# Fitting an antibody to a Marseillevirus DUF1553 protein

An aspartate on a target helix, paired with arginines from both antibody chains, marks this site on the DUF1553 domain-containing protein from an unclassified Marseillevirus. All structures and binding outcomes here come from computation, not experiment.

Target: MSVEFGSFNELSRCLRSKATSELSSNVIRAVAAKFANAKITSDAEATERLKEAFRQVSYVRNTNNLSNAEQDIVAGSLFECSKTQ

Starting antibody Fv: VH: QVQLQQSGPGLVKPSQTLSLTCGISGDSVNTDFIGWNWLRQSPSRGLEWLGRTYYFDRWQNDYAVSMKSRITINPDTSRNQFSLQLNSVTPEDTAVYYCARPGKPFLPGVFLGLAVWGRGTLVTVSS VL: QSVLTQPPSASGTPGQRVTISCSGSSSNIGSSLVNWYQQVPGKPPKLLIYYNSNRASGVSDRFSGSKSGTSASLAISGLQSEDEADYYCEARDTKLDAWVFGGGTKLTVL

Predicted starting complex, target first:
């Protein structure tokens, strides 16, 4: 089983529509950058990409982590914007 | 597969601390991005999420705002369990307490819907 | 006291379609993170639907979830006597910074 994501622009639009006002554009872009065009076949790969995305957000914000609610919304929105193969 | 085994006293006196433990089999408490949750349920208050602990870069605590002043949820990696402490209890804290974990995500996430539940522990707060 | 509002009861006869509503706000259901649970008396809740419309493993396709704006709905088609249970919606609330539940709906199969 694998999970695929569209292009950066497609994924960014999808994440924005699912997360609406709960995530800033900088968060959406950071997450989309780590998952765009990806084909993910393992939990370990997905976990590492999510860690990289969260670290990129922290870098842009000059903080260590997203809030707990933001993490839940990112995870749920990514799931909703993925395609299962 | 993953199973959760709850333990702890069923009777607690007002003003004391409620302490419960949830043992984990078939998984490790320090698995990245897996939330280890406590909830409770009573006829008057219904089902309530109390909080969770999970590991991402460091141990994170995520407590319902209504509970933050009284609650502590701690992981114990050496015993592969996690605990609930609720301070200064009153009869309003009488409930069935549940530990729970999200389903195994295809995409990792702290919360995917709570798919694995302990059997529940009735805790009565009474003099 | 429930943050999310559900009707306290619902009923139907075998074979019918029943819907259970869940009303919230922009800070919770409006964020697209609605889960649904079934609870048979004496047992813990069982996950039915996660993230609005996805069925949990082993859940019949007679169960479906949807949301529109700040409201969500659980639909049960082909109602069966075993569907008699309590049903709860759940969402992440960004103002309360918590997972919040509806008050539950007791479904009776007549």
């Amino acid at each position: 089983m694998s999970v695929e994501f569209g292009s950066f622009n497609e994924l960014s639009r999808c994440l924005r529509s699912k997360a609406t006002s709960e995530l800033s554009s900088n968060v959406i872009r950071a997450v989309a950058a780590k998952f765009a065009n990806a084909k993910i076949t393992s939990d370990a790969e997905a976990t590492e990409r999510l860690k990289e995305a969260f670290r990129q957000v922290s870098y842009v914000r000059n903080t260590n982590n997203l809030s707990n609610a933001e993490q839940d919304i990112v995870a749920g929105s990514l799931f909703e914007c993925s395609k299962t193969q | 597969q993953v199973q959760l085994q709850q333990s702890g006293p069923g009777l607690v006196k007002p003003s004391q601390t409620l302490s419960l433990t949830c043992g984990i089999s078939g998984d490790s408490v320090n698995t990245d991005f897996i939330g280890w949750n406590w909830l409770r349920q009573s006829p008057s208050r219904g089902l309530e999420w109390l909080g969770r602990t999970y590991y991402f870069d460091r141990w994170q605590n995520d407590y319902a705002v209504s509970m933050k002043s009284r609650i502590t949820i701690n992981p114990d990696t050496s015993r592969n369990q996690f605990s609930l402490q609720l301070n200064s209890v009153t009869p309003e804290d009488t409930a069935v307490y549940y530990c729970a974990r999200p389903g195994k995500p295809f995409l990792p996430g702290v919360f995917l819907g709570l798919a694995v539940w302990g059997r529940g522990t009735l805790v009565t707060v009474s003099s | 006291q429930s943050v999310l509002t559900q009707p306290p009861s619902a009923s139907g006869t075998p074979g019918q379609r029943v819907t259970i509503s869940c009303s919230g706000s922009s800070s919770n259901i409006g964020s697209s993170l609605v889960n649904w649970y079934q609870q048979v008396p004496g047992k813990p809740p069982k996950l039915l639907i996660y993230y609005n419309s996805n069925r949990a493993s082993g859940v019949s396709d007679r169960f479906s979830g949807s949301k529109s704006g700040t409201s969500a709905s659980l639909a049960i088609s082909g109602l069966q006597s075993e569907d008699e249970a309590d049903y709860y919606c759940e969402a992440r609330d960004t103002k309360l910074d918590a997972w919040v539940f509806g008050g539950g709906t007791k479904l009776t199969v007549l």

H: and L: mark heavy- and light-chain residues; target residues, like that aspartate, D72, have no prefix. Numbering is sequential along each chain. Each mutant is made from and compared with the reference, the best design so far.

## Mutant 1

Q: What does H:F33Y + H:Y54R + L:D97S do?

A: Predicted binding is essentially unchanged, so the start remains the reference. H:R54 gains a salt bridge to D72, while H:Y33 trades T47, K51 and F54 for Q71. Gains and losses may cancel.

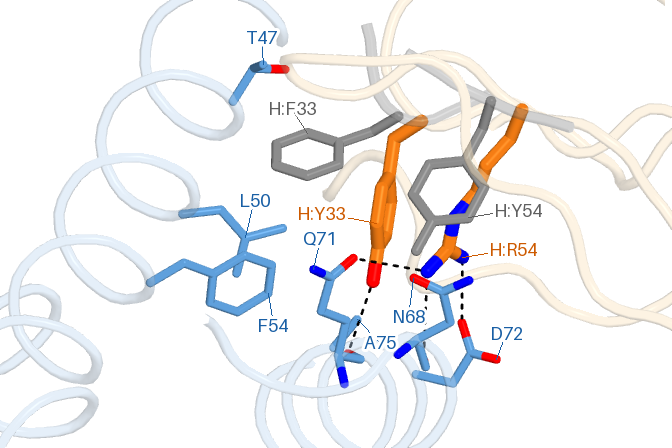
H:F33Y and H:Y54R near L50, Q71 and D72, with old side chains gray, new ones orange and target residues blue. These views use one predicted model apiece and draw its polar contacts as dashes; only those that persist from model to model count as bonds in the text.

## Mutant 2

Q: How does H:P105G + H:P108F + H:L112S + L:W99T fare?

A: It is predicted to be neutral and is not kept. H:F108 reaches beyond A46 to the hydrophobic F35, L50, A75 and L78, but losing L:W99's hydrogen bond and packing with D72 may offset this.

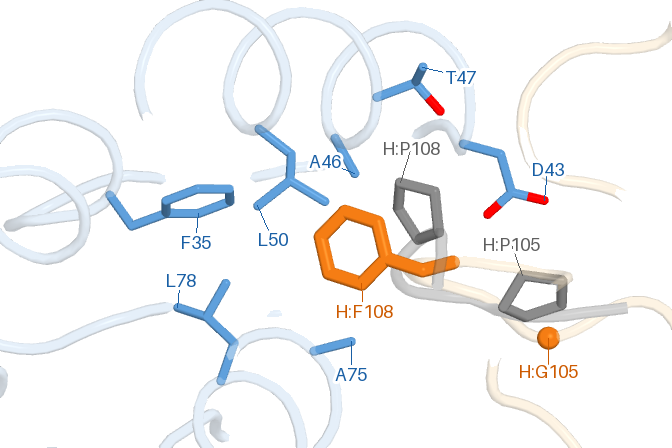
H:P108F and H:P105G with F35, D43, A46 and L50.

## Mutant 3

Q: What follows from H:F106E + L:S31A?

A: The modelled interaction gets much weaker, and no reliable complex emerges. H:F106 normally lies against M1, S2 and V3, where a charged glutamate probably replaces the ring poorly.

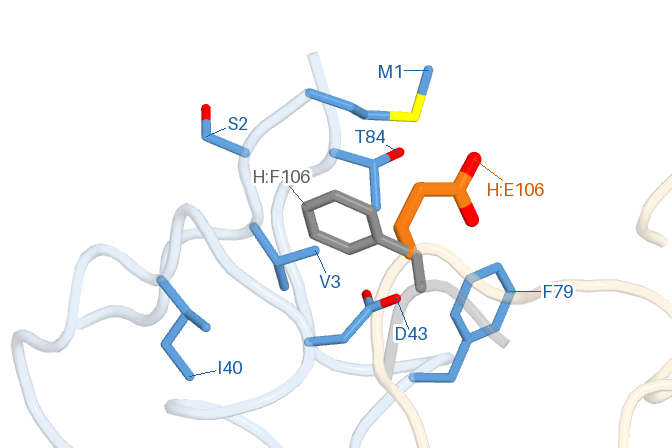
H:F106E beside M1, S2 and V3.

## Mutant 4

Q: What about H:R52F + H:N61L?

A: Predicted binding is sharply reduced. The antibody cannot be placed confidently, but phenylalanine cannot form H:R52's salt bridge to D72, a plausible cause.

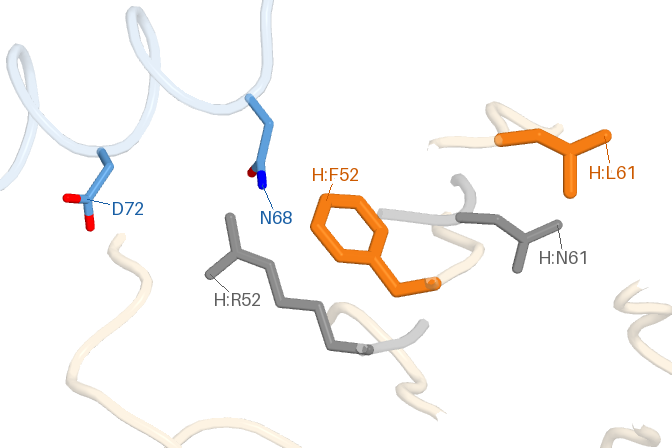
H:R52F and H:N61L near N68 and D72.

## Mutant 5

Q: How does H:F56Y + H:K104R + H:P108F compare?

A: It is predicted to bind more tightly and becomes the reference. In CDR-H3, where proline meets only A46, H:F108 also nestles among F5, F35, L50, A75, L78 and F79. H:Y56 retains K51 and F54, and H:R104 makes no lasting contact. Filling this hydrophobic pocket probably helps, although mutant 2 includes the same change without net gain.

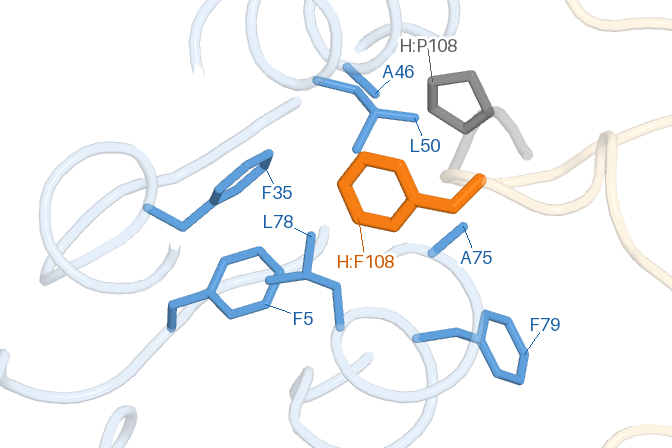
H:P108F among F5, F35, L50, L78 and F79.

## Mutant 6

Q: What happens with H:D32E + H:L107Y + L:R92Y?

A: The combination is predicted to be strongly deleterious and yields no trustworthy structure. Tyrosine removes the charge that L:R92 offers D72, and H:Y107 might crowd V3 and A46.

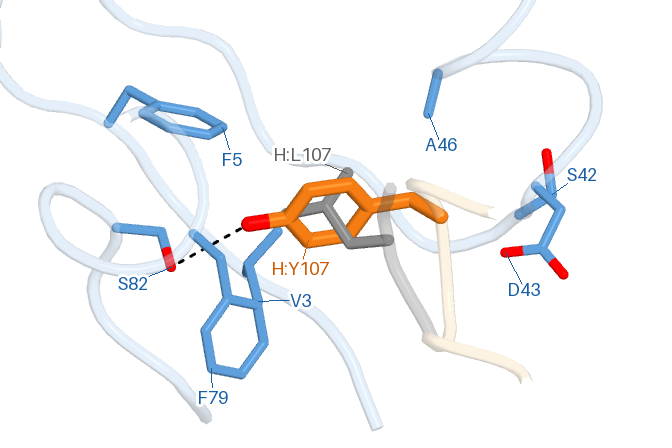
H:L107Y near V3, D43 and A46.

## Mutant 7

Q: What does H:Q60N + L:S32M do?

A: Predicted binding is reduced. L:M32 reaches I73, but the shorter H:N60 loses the hydrogen bond to N68. Those from L:T94 to E22 and L:W99 to D72 also vanish, perhaps outweighing the added packing.

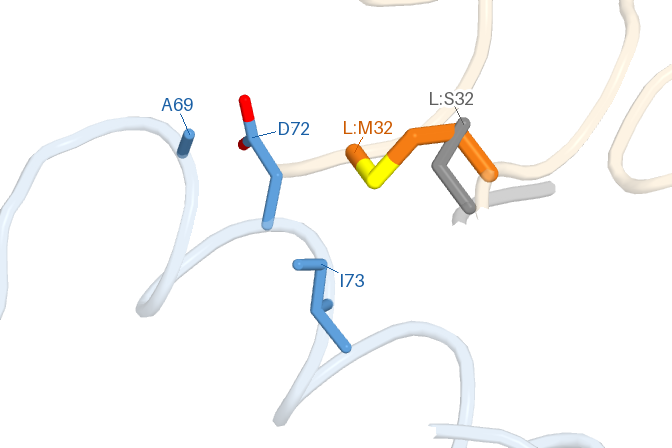
L:S32M beside A69, D72 and I73.

## Mutant 8

Q: How does H:D32N + H:Y54L + H:F108V fare?

A: It is predicted to bind more weakly. H:N32 loses the K51 salt bridge, H:L54 cannot hydrogen-bond to N68 or Q71, and the small H:V108 retains only A46. Each loss could contribute.

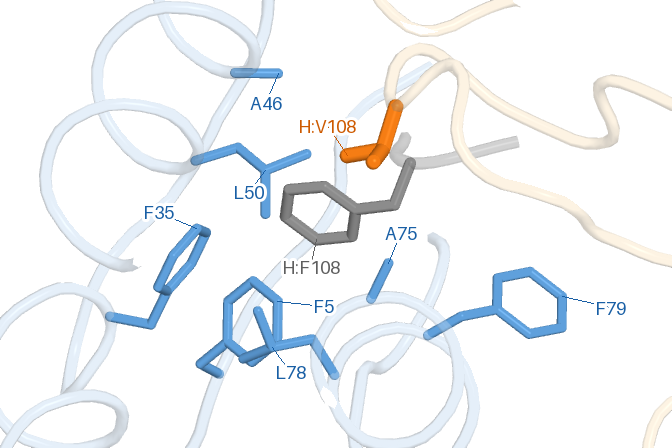
H:F108V with F35, A46, L50 and L78.

## Mutant 9

Q: What comes of L:S31A + L:L33F?

A: The modelled interaction gets stronger, and both changes enter the reference. L:A31 still meets E22, while L:F33 adds S77 to leucine's contacts with G76 and E80. A flat ring plausibly suits the helix surface that glycine leaves open.

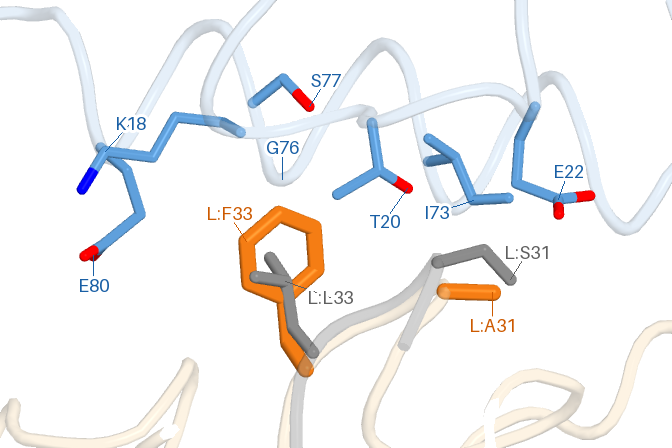
L:L33F and L:S31A near E22, G76, S77 and E80.

## Mutant 10

Q: What about H:R52W + H:R58P + H:P105L + L:Y50F?

A: Predicted binding is greatly reduced. The antibody shifts, H:W52 rests on N68 without the D72 salt bridge, and H:Y54 releases Q71. L:F50 keeps F79, so the heavy-chain changes seem likelier causes.

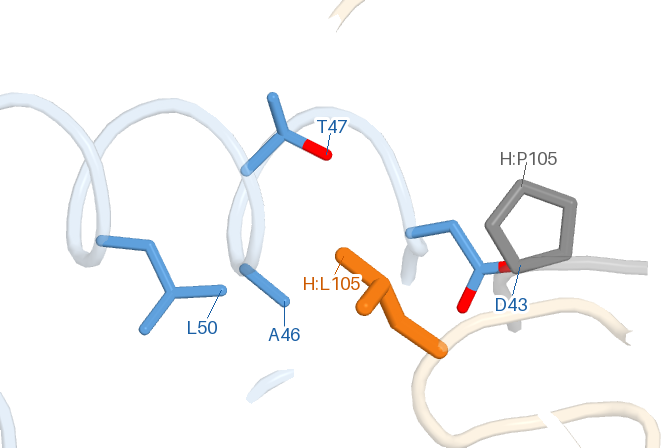
H:P105L near D43, A46, T47 and L50.

## Mutant 11

Q: How does H:F33G + H:F106Y + H:F111Y + L:F33L compare?

A: It is predicted to bind far more weakly. H:G33 abandons T47, L50, K51 and F54, and L:L33 keeps only G76. Both new tyrosines merely graze the target, suggesting that their hydroxyls fit poorly.

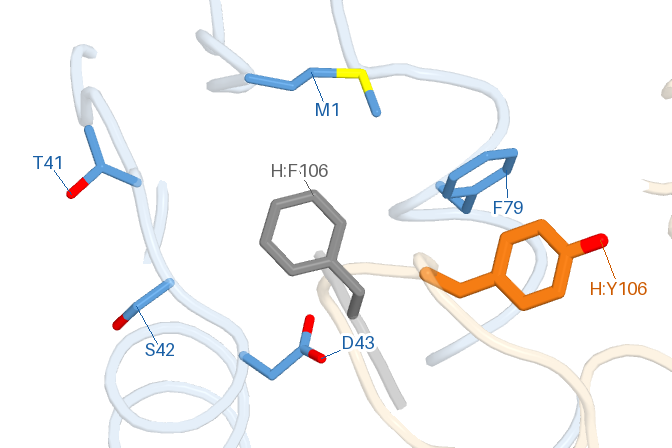
H:F106Y with M1, D43 and F79.

## Mutant 12

Q: What follows from H:R52Y + L:Y51T?

A: The modelled interaction gets much weaker, leaving the arrangement uncertain. Likely costs are the arginine paired with D72 and the ring covering G76 and F79; their effects cannot be separated.

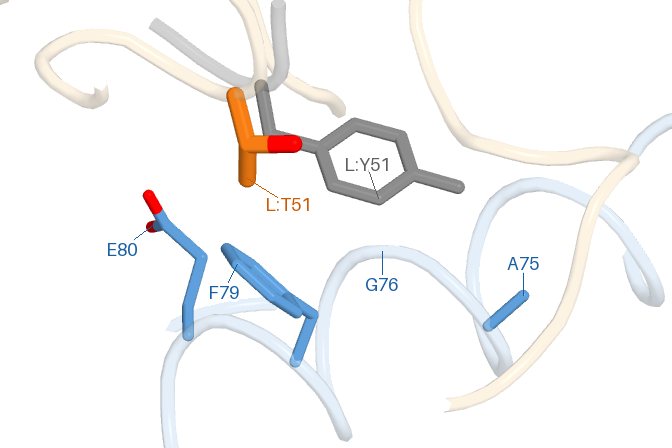
L:Y51T beside G76 and F79.

## Mutant 13

Q: What does H:F33H + H:F108V + L:R92I do?

A: These changes are predicted to be highly deleterious. H:H33 and H:V108 only brush the target where phenylalanines sit snugly. L:I92 still touches A69 and D72 but forms no salt bridge. Both lost packing and lost charge probably matter.

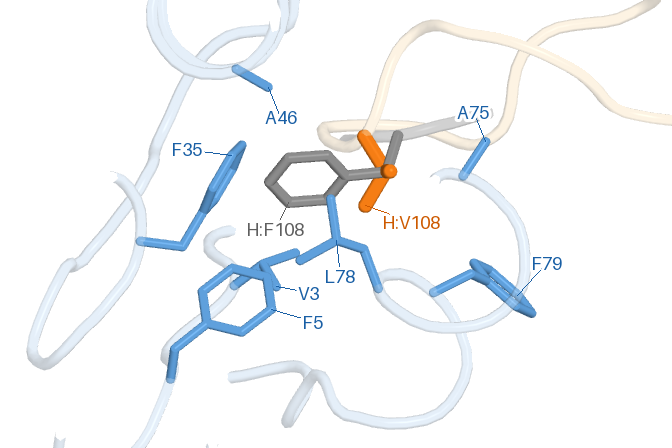
H:F108V among F5, F35, A46 and F79.

## Mutant 14

Q: What happens with H:I34T + H:Y56F + H:F106E + H:G113A?

A: Predicted binding is reduced. H:E106 leaves M1 and scarcely reaches F79, while H:F56 keeps its partners and the other changed residues stay off the target. Suspicion falls on glutamate, as in mutant 3.

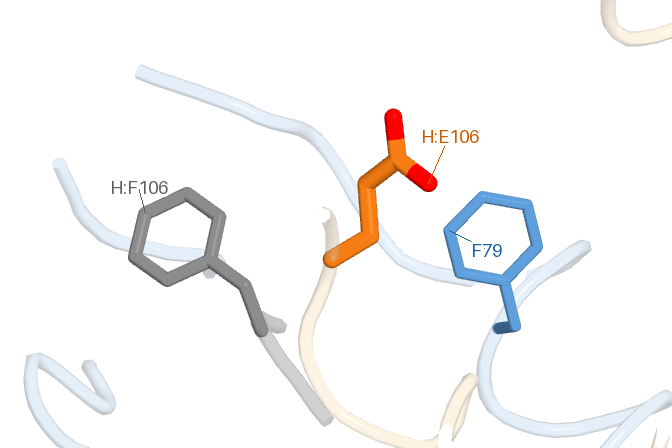
H:F106E near F79, with the old binder laid onto the new pose.

## Mutant 15

Q: How does H:P105T + H:L112S + H:A115G + L:W99F fare?

A: Predicted binding is improved, making this the reference. H:T105 skims D43, H:S112 and H:G115 make no stable contact, and L:F99 touches D72 less than tryptophan does. H:F108 gains A75 but loses F5 and F79. These contacts do not explain the improvement.

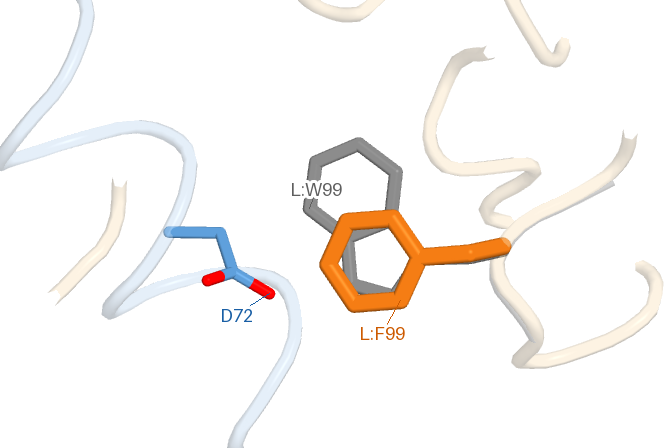
L:W99F beside D72.

## Mutant 16

Q: What comes of H:F33Y + H:F111W?

A: The mutant is predicted to bind much more weakly. H:W111 keeps L50, Q71, D72 and A75, but H:Y33 loses L50 and H:Q60 loses its N68 hydrogen bond. These modest differences hardly explain the drop; the larger rings may cause crowding.

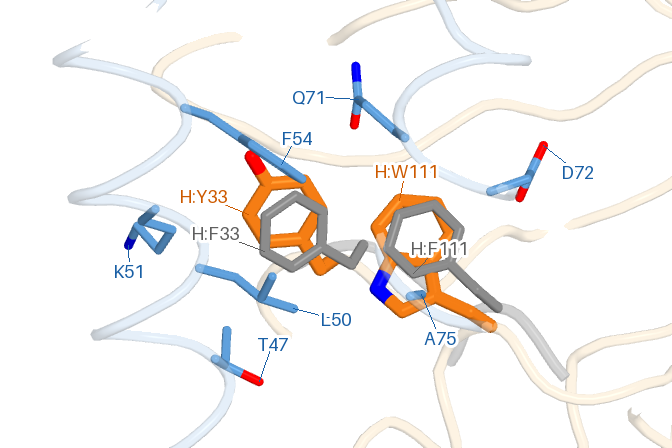
H:F111W and H:F33Y around L50, F54 and Q71.

## Mutant 17

Q: What about H:F108Y + H:F111Y + L:N52L?

A: The modelled interaction gets weaker. Both tyrosines lose most of the phenylalanines' packing, and L:L52 gives up a faint E80 contact. Burying hydroxyls near the nonpolar L50 and A75 is probably costly.

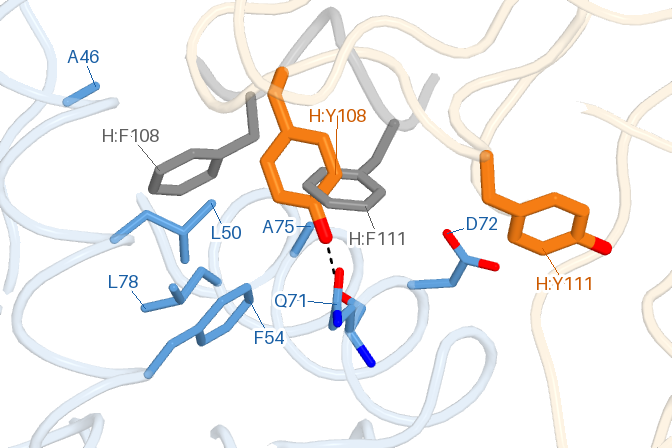
H:F108Y and H:F111Y near L50, D72 and A75.

## Mutant 18

Q: How does H:D32E + H:Y56A + L:Y51N compare?

A: Predicted binding is sharply reduced. H:E32 preserves the K51 salt bridge, but H:A56 loses K51 and F54, and L:N51 loses G76. New salt bridges from H:D57 and H:R104 apparently cannot replace the aromatic packing.

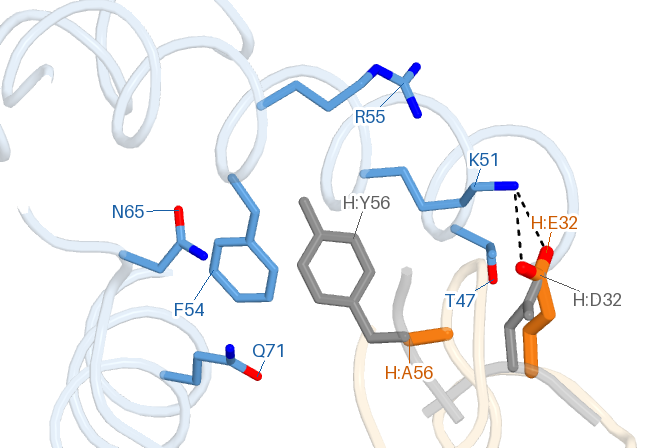
H:D32E and H:Y56A beside K51, F54 and R55.

## What the target wants

The best design combines mutants 5, 9 and 15 and is predicted to bind far more tightly than the start.

Final design: VH: QVQLQQSGPGLVKPSQTLSLTCGISGDSVNTDFIGWNWLRQSPSRGLEWLGRTYYYDRWQNDYAVSMKSRITINPDTSRNQFSLQLNSVTPEDTAVYYCARPGRTFLFGVFSGLGVWGRGTLVTVSS VL: QSVLTQPPSASGTPGQRVTISCSGSSSNIGASFVNWYQQVPGKPPKLLIYYNSNRASGVSDRFSGSKSGTSASLAISGLQSEDEADYYCEARDTKLDAFVFGGGTKLTVL

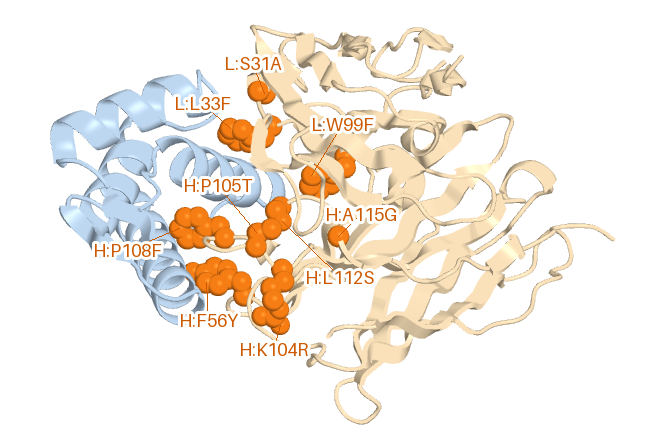
The final complex, with the target pale blue, the binder pale orange and side chains that differ from the start as orange spheres.

The predictions favor phenylalanines on the hydrophobic surfaces: H:F108 in the pocket of F35, A46, L50, A75 and L78, H:F33 and H:F111 around L50, and H:F106 against the target's N-terminus. They also favor rings along the helices, with H:Y56 on K51 and F54, and L:F33 and L:Y51 over G76.

The preferred polar partners are H:R52 and L:R92 for D72, H:D32 for K51, and hydrogen-bonding side chains at H:Y54 and H:Q60 for the N68 and Q71 patch.

Because the changes come in groups, these individual preferences are inferences. Overall, the predictions favor keeping both arginines at D72, and avoiding small or charged replacements for the rings, as well as extra hydroxyls or bulk on these heavy-chain phenylalanines.